Target, the phage XkdN-like protein (possibly a single domain of it): MQEAFYKENAKAFRERECSIAPRFQRDGKEMLWKIRAISQAENAEIWKKSGEDPKRYESMVLAASVVFPDLKGADLQDSYGVMGAENLLEKMLTAGEFASLQEAVEAVNQ

Starting nanobody: QVQLQESGGGLVQPGGSLRLSCAASGTGANVKFMGWYRQAPGKERELVASIFFTGSAFYAESVEGRFTISRDNVKNTLYLQMNSLKPEDTAMYYCRDFNTDSWGQGTQVTVSS

Modelled complex:
């Protein structure tokens, strides 16, 4: 039935909880990250906003895909001395953790 | 460093079709984050289509609906299917690996009666 395709009747985009950066813990327990899929329209918008610059696109799309932790949170950004979720990711993650996030984002969009 | 080899260009009549290939080789080569660019004589190189590690694709407005970017991760090969070709599509076509900022040498597409 065609109504199944209406937005209000569709399930939300996939989300996954993933181990991205085990060094972030609370009470000795790793805090998992929550990653969401993005729409084709979102991807295109991010690409355009990046100035079609692959390095900027990479940081921007990863930041947009993270549901938890809240990378837009002012207190979190302030603790790293940055403004902007994409700048936060670059500052808070090791190169290996950044690569792990990229792999998780790739997987959730499959 | 990644090496890129384009192929599949040629001469075709308006309304025709061509399929371009870009074979990626070298340590760490993949086709997850790449694009096709083109350059007509006297013009700047322009983006035609991109494919992203999210699985999404992007197309320049001038080719949307006519061109399709795709990839084969086993063969490490990027494709551009070009349908309904027009004289203004005449250009040298290049693939680019966004991870390493590597370019191929290009393949010529000529659309002429």

The site is mostly helical, with target Trp47, Pro54 and Tyr57 offering rings for hydrophobic contact, and Gln40, Asn43 and Glu106 offering polar partners. The nanobody meets it mainly through CDR2, helped by CDR1, CDR3 and framework Leu47. Numbering is sequential along each chain, and all mutations are in the binder. Structures here are modeled, so every effect on binding is a prediction rather than a measurement.

Step 1 pairs F33L in CDR1 with F52G in CDR2 and is predicted to impair binding. Phe52 lies against target Asn43, Trp47 and Tyr57, whereas glycine makes no lasting contact. Leu33 keeps target Pro54 but trades Tyr57 for Glu58. Both mutations remove a ring from beside Tyr57, so either could be responsible. The starting sequence remains the working design.

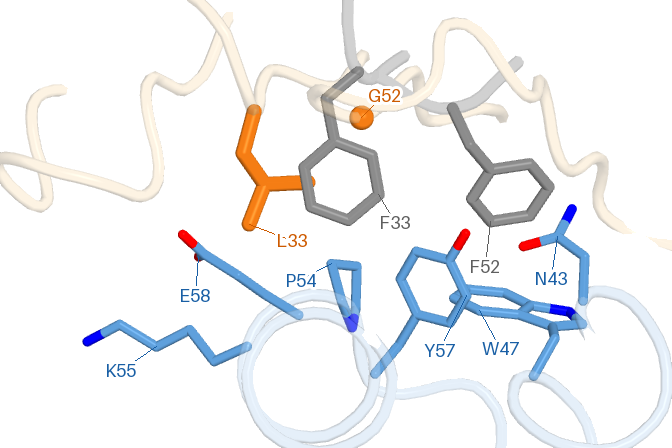
F33L and F52G near target Asn43, Trp47, Pro54 and Tyr57, with old side chains gray, new ones orange and target residues blue. Only one of the repeated predictions is pictured each time, with dashes for its possible hydrogen bonds; the text counts only contacts that most of the models share.

Step 2, A29S in CDR1, is predicted to be deleterious and is dropped. Neither alanine nor serine holds a contact with the target, and binder Arg71 gains a salt bridge to target Glu106. The contacts do not explain the loss.

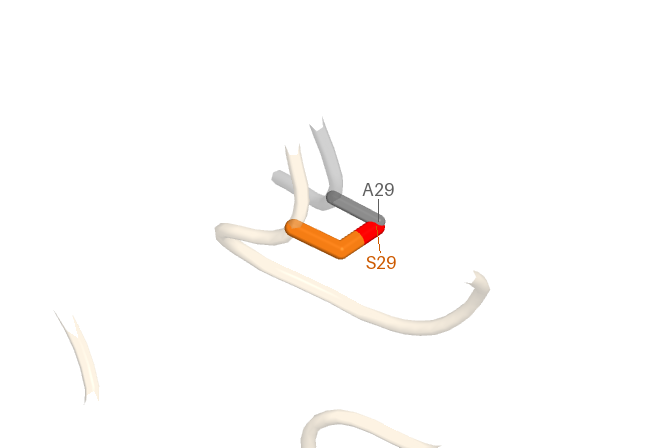
A29S, with the old binder laid onto the new pose and no target residue close enough to draw.

In step 3, S56I and A57G in CDR2 are predicted to destabilize the complex. Ile56 touches target Ile38 and Asn43 but lacks the serine's hydrogen bond to Gln40. Gly57 keeps the backbone bond to Gln40, and binder Asn99 gains one to target Lys55. Extra bulk at 56 or a looser backbone at 57 may be the cost, and neither mutation is kept.

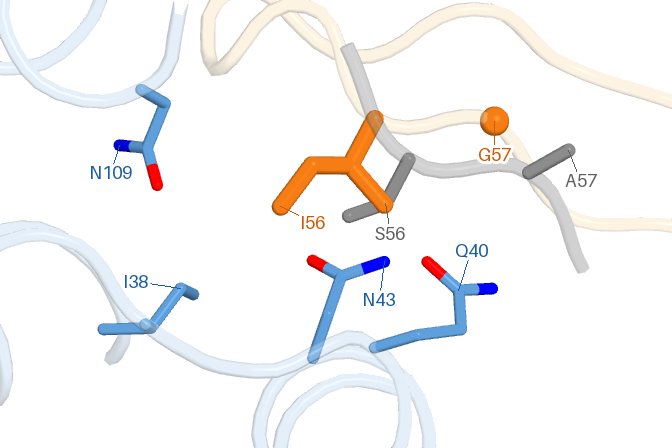
S56I and A57G beside target Ile38, Gln40 and Asn43.

Step 4, F98Y in CDR3, is predicted to improve binding and enters the working design. Both rings rest against target Trp47 and Pro54. The hydroxyl may make the ring's edge more comfortable in water, but no new contact accounts for the gain.

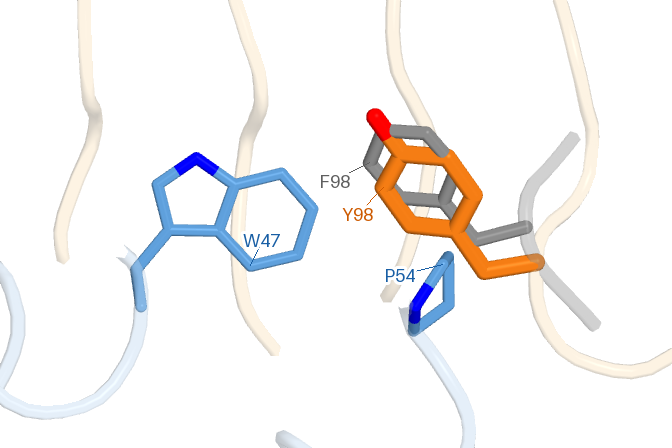
F98Y with target Trp47 and Pro54.

Step 5 combines A57I and F58V in CDR2, and the result is predicted to bind better. Ile57 preserves the backbone bond to target Gln40. Phe58 was touching target Trp47 and Lys48, while the smaller Val58 sits against Ala44 and Trp47. Binder Thr54 also shifts its contact from target Asn109 to Ile38. Branched side chains may steady this strand and fit the helix more closely, though the credit cannot be divided. Both carry forward.

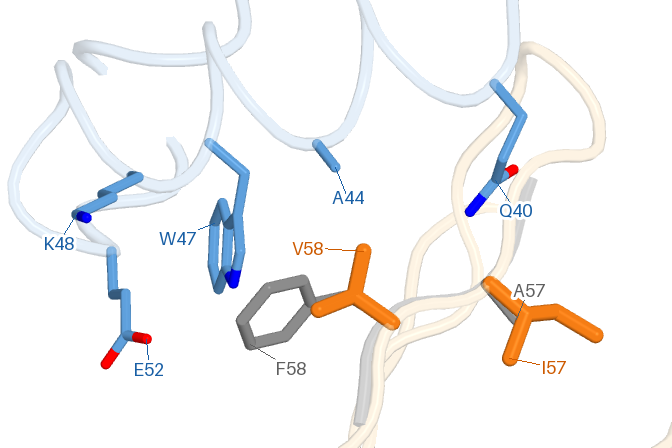
A57I and F58V near target Gln40, Ala44, Trp47 and Lys48.

Step 6 introduces F52M, F53T, S56D and Y98F, which together are predicted to impair binding severely. The model finds no reliable placement for the nanobody, so only the old contacts can be read. Phe53 had spanned target Tyr57, Glu58, Val61, Leu62 and Gln102, a surface threonine probably cannot cover. Phe52 is replaced too, and no single cause can be assigned. The set is discarded.

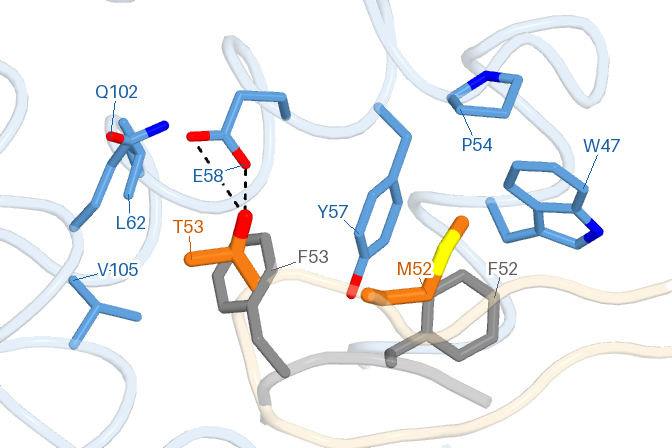
F52M and F53T, with target Trp47, Tyr57, Glu58, Leu62 and Gln102.

With S50R, F52Y, F53I and N99T, step 7 is predicted to bind far worse and is set aside. The binding geometry becomes uncertain. Binder Ser50 had only grazed target Trp47, and Asn99 had only grazed Gln102. Changing both CDR2 phenylalanines is a plausible cause, as is crowding a long, charged arginine beside Trp47.

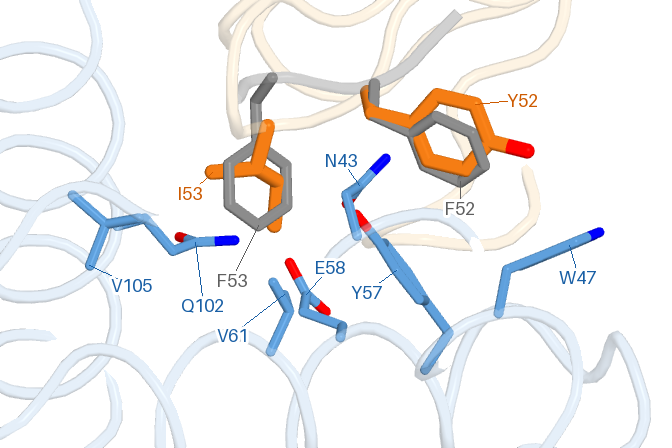
F52Y and F53I among target Asn43, Trp47, Tyr57 and Val61.

Step 8, V58K, is predicted to be deleterious, so valine stays. Lysine still reaches target Trp47 but loses Ala44 and forms no salt bridge in return. This small nonpolar patch seems to suit a compact hydrocarbon better than a flexible, charged chain.

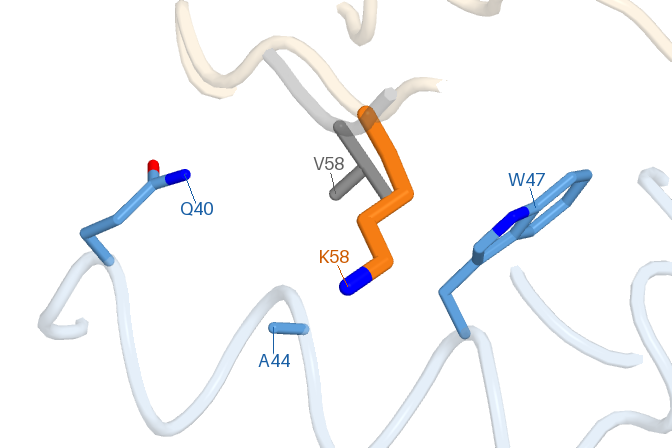
V58K beside target Gln40, Ala44 and Trp47.

In step 9, T54Y in CDR2 is predicted to destabilize the complex strongly and is rejected. Threonine touches target Ile38 and hydrogen-bonds to Asn43. Tyrosine bonds to both Asn43 and Tyr57 and extends to Val61, Glu106 and Asn109. Meanwhile, binder Phe53 loses target Tyr57 and Val61. The new ring appears to take its neighbor's place, a reminder that one residue can gain contacts at the expense of the whole interface.

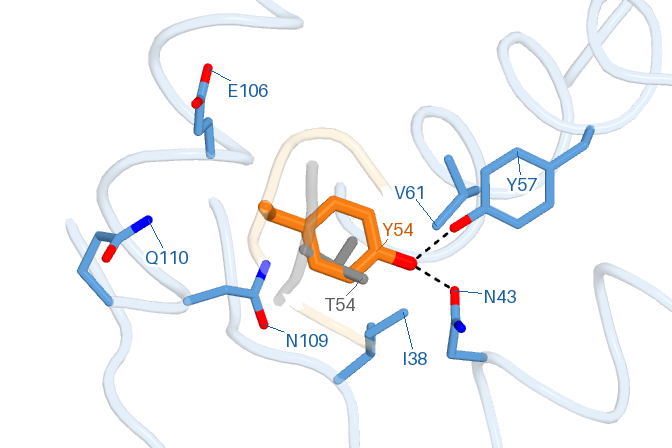
T54Y among target Ile38, Asn43, Tyr57, Val61 and Glu106.

Step 10 makes F53K and Y98L and is predicted to impair binding. Lys53 abandons the broad surface the phenylalanine covered and touches only target Glu106. Leu98 keeps target Pro54 but loses Trp47. New contacts from binder Phe33 to Glu58 and Thr54 to Asn109 apparently cannot make up for the missing rings. The working design is unchanged.

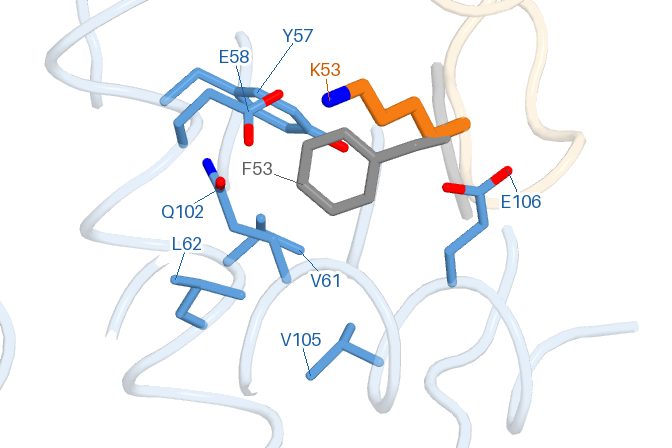
F53K with target Tyr57, Val61, Leu62 and Glu106.

Step 11 brings N30Q, K32N, S56G and D101E, a combination predicted to stabilize the complex. In CDR1, Asn32 replaces the lysine's salt bridge to target Glu106 with a hydrogen bond, and Gln30 now brushes that glutamate. Gly56 gives up the serine's bond to Gln40, while Glu101 in CDR3 comes into light contact with target Pro54 and Lys55. Binder Phe53 gains Glu106, and Thr54 gains a hydrogen bond to target Tyr57. Glycine may let CDR2 settle more closely, but no mutation is isolated. All four join the working design.

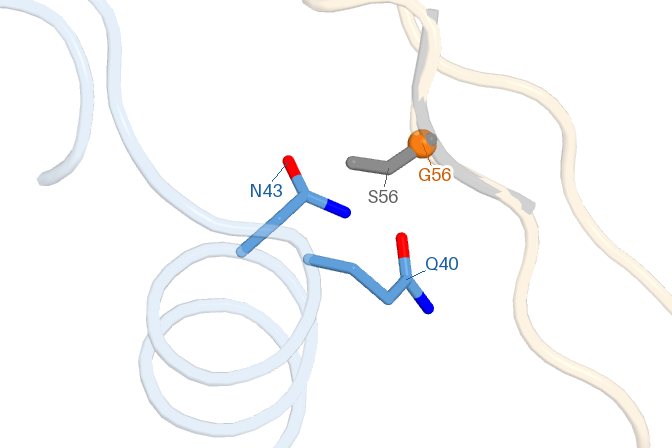
S56G next to target Gln40 and Asn43.

Step 12, S50W with T54S, is predicted to be highly deleterious, and both are dropped. No dependable model of the complex emerges. Tryptophan may be too large for the space beside target Trp47. Serine retains a hydroxyl at 54 but lacks the methyl group that probably helped threonine touch target Ile38.

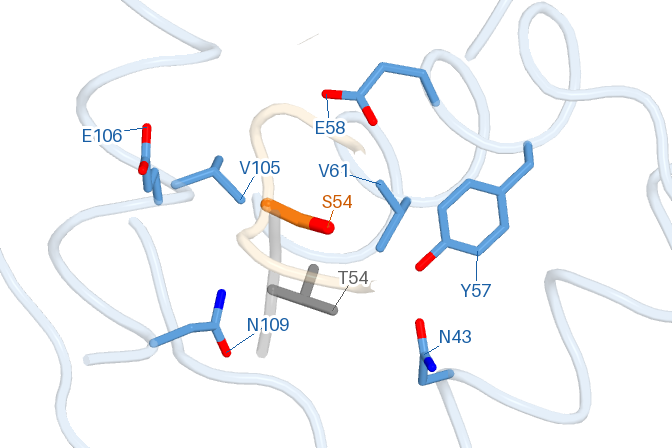
T54S near target Asn43, Tyr57 and Val61.

For step 13, F33W, F52Y, F53K and G56A are predicted to weaken binding greatly and are not retained. The nanobody's position is unresolved. Phe33, Phe52 and Phe53 had all touched target Tyr57, so the set alters that residue's aromatic surroundings all at once. The part played by Ala56 is unknown.

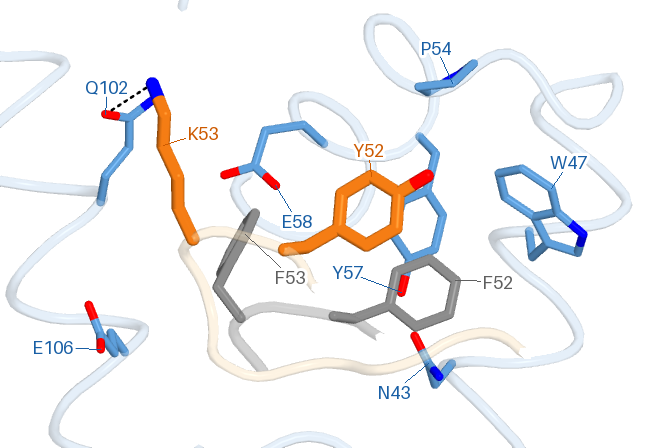
F52Y and F53K around target Trp47, Tyr57 and Glu106.

Step 14, I57F, is predicted to be neutral, and isoleucine stays. The backbone bond to target Gln40 persists and the ring adds contact with that residue, while binder Thr54 loses its bond to target Tyr57. These changes may offset each other. A main-chain bond needs no particular side chain, which may explain the tolerance here.

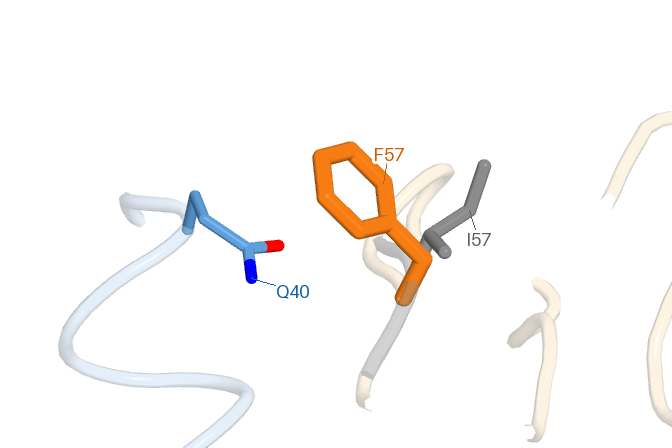
I57F beside target Gln40.

In step 15, S50R and F52V are predicted to bind much worse and are discarded. The modeled placement is unreliable. Valine is hydrophobic but probably too short to bridge target Asn43, Trp47 and Tyr57 as Phe52 does. Arginine near Trp47 could be just as disruptive.

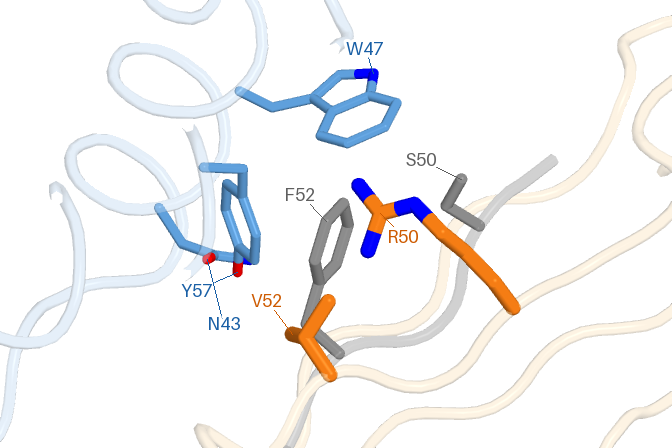
S50R and F52V with target Asn43, Trp47 and Tyr57.

Step 16 combines F33T, F52Y, V58F and E101G, with a large predicted impairment of binding. There is no trustworthy pose to inspect. The set removes the ring that met target Pro54, Tyr57 and Glu58, and enlarges both 52 and 58 beside Trp47. Tyr52 has appeared only alongside other mutations, so its own effect is uncertain. None carries forward.

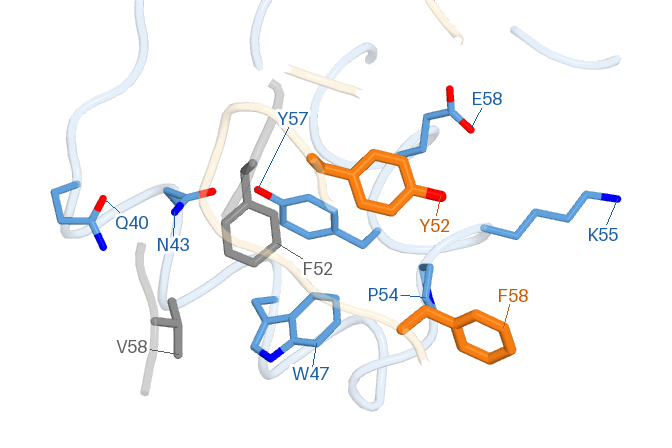
F52Y and V58F near target Gln40, Asn43, Trp47 and Tyr57.

Step 17, F52D alone, is predicted to destabilize the complex severely, so Phe52 stays. This single mutation is enough to leave the model without a credible binding mode. Aspartate removes the ring that touched target Trp47 and Tyr57 and would probably bury a charge next to them, at the cost of stripping away its water.

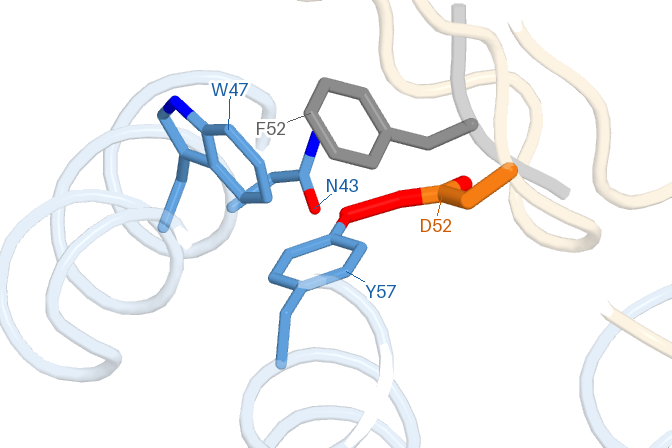
F52D with target Asn43, Trp47 and Tyr57.

Step 18 pairs V58I with N99Y and is predicted to leave binding essentially unchanged. Ile58 meets target Ala44 and Trp47 just as valine does. Tyr99 turns a glancing contact with target Gln102 into packing and a hydrogen bond. Binder Glu101 now lies against target Lys55 but also near the like-charged Asp53, which may cancel any gain. The working design stays as it is.

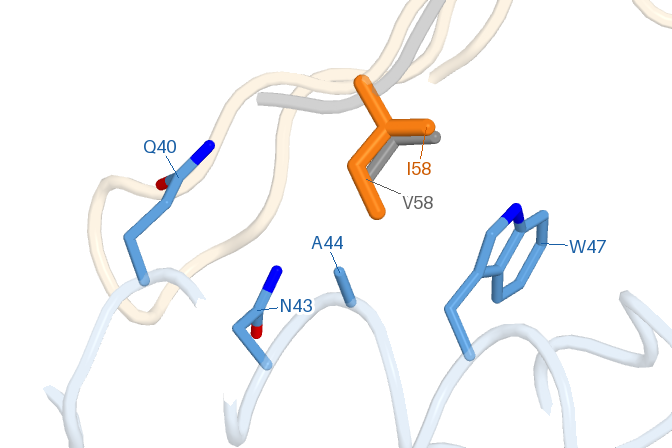
V58I beside target Ala44 and Trp47.

Step 19, T54L with R96F in CDR3, is predicted to be strongly deleterious and is rejected. Leucine keeps target Ile38 and reaches Val61, Val105 and Asn109, but cannot make threonine's hydrogen bonds to Asn43 and Tyr57. Phe96 loses the arginine's contact with target Pro54. Binder Asn32 also loses its bond to Glu106, and Phe53 loses Leu62. As with Tyr54, a larger residue may be disturbing Phe53, although R96F could share the blame.

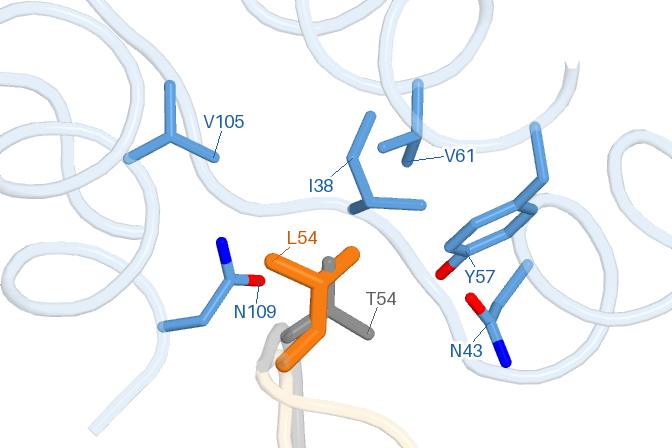
T54L among target Ile38, Asn43, Tyr57, Val61 and Val105.

The best design overall is the one from step 11, carrying N30Q, K32N, S56G, A57I, F58V, F98Y and D101E. Its interface is modeled with confidence, and it is predicted to bind far better than the starting nanobody.

Final sequence: QVQLQESGGGLVQPGGSLRLSCAASGTGAQVNFMGWYRQAPGKERELVASIFFTGGIVYAESVEGRFTISRDNVKNTLYLQMNSLKPEDTAMYYCRDYNTESWGQGTQVTVSS

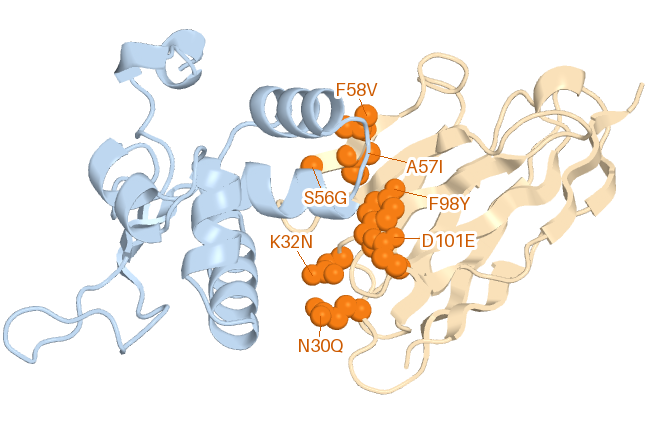
The whole final complex, with the target pale blue, the binder pale orange and side chains that differ from the start as orange spheres.

For this target, the predictions favor an aromatic core. Binder Phe52 meets target Trp47 and Tyr57, Phe53 covers the surface from Tyr57 and Val61 to Gln102 and Glu106, and Phe33 and Tyr98 flank target Pro54. Tyrosine is preferred over phenylalanine at 98. The evidence for Phe33 and Phe53 is less direct, since they change only in combinations.

Around that core, the models favor a small hydroxyl-bearing threonine at 54 for target Asn43 and Tyr57, and valine or isoleucine at 58 for Ala44 and Trp47. Position 57 bonds to target Gln40 through its backbone and accepts isoleucine or phenylalanine. Gly56 and a neutral Asn32 facing target Glu106 belong to a favorable combination, without individual proof. The predictions argue against aspartate at 52, lysine at 58 and bulk at 54, and, more tentatively, against large residues at 50 or the loss of the core's rings.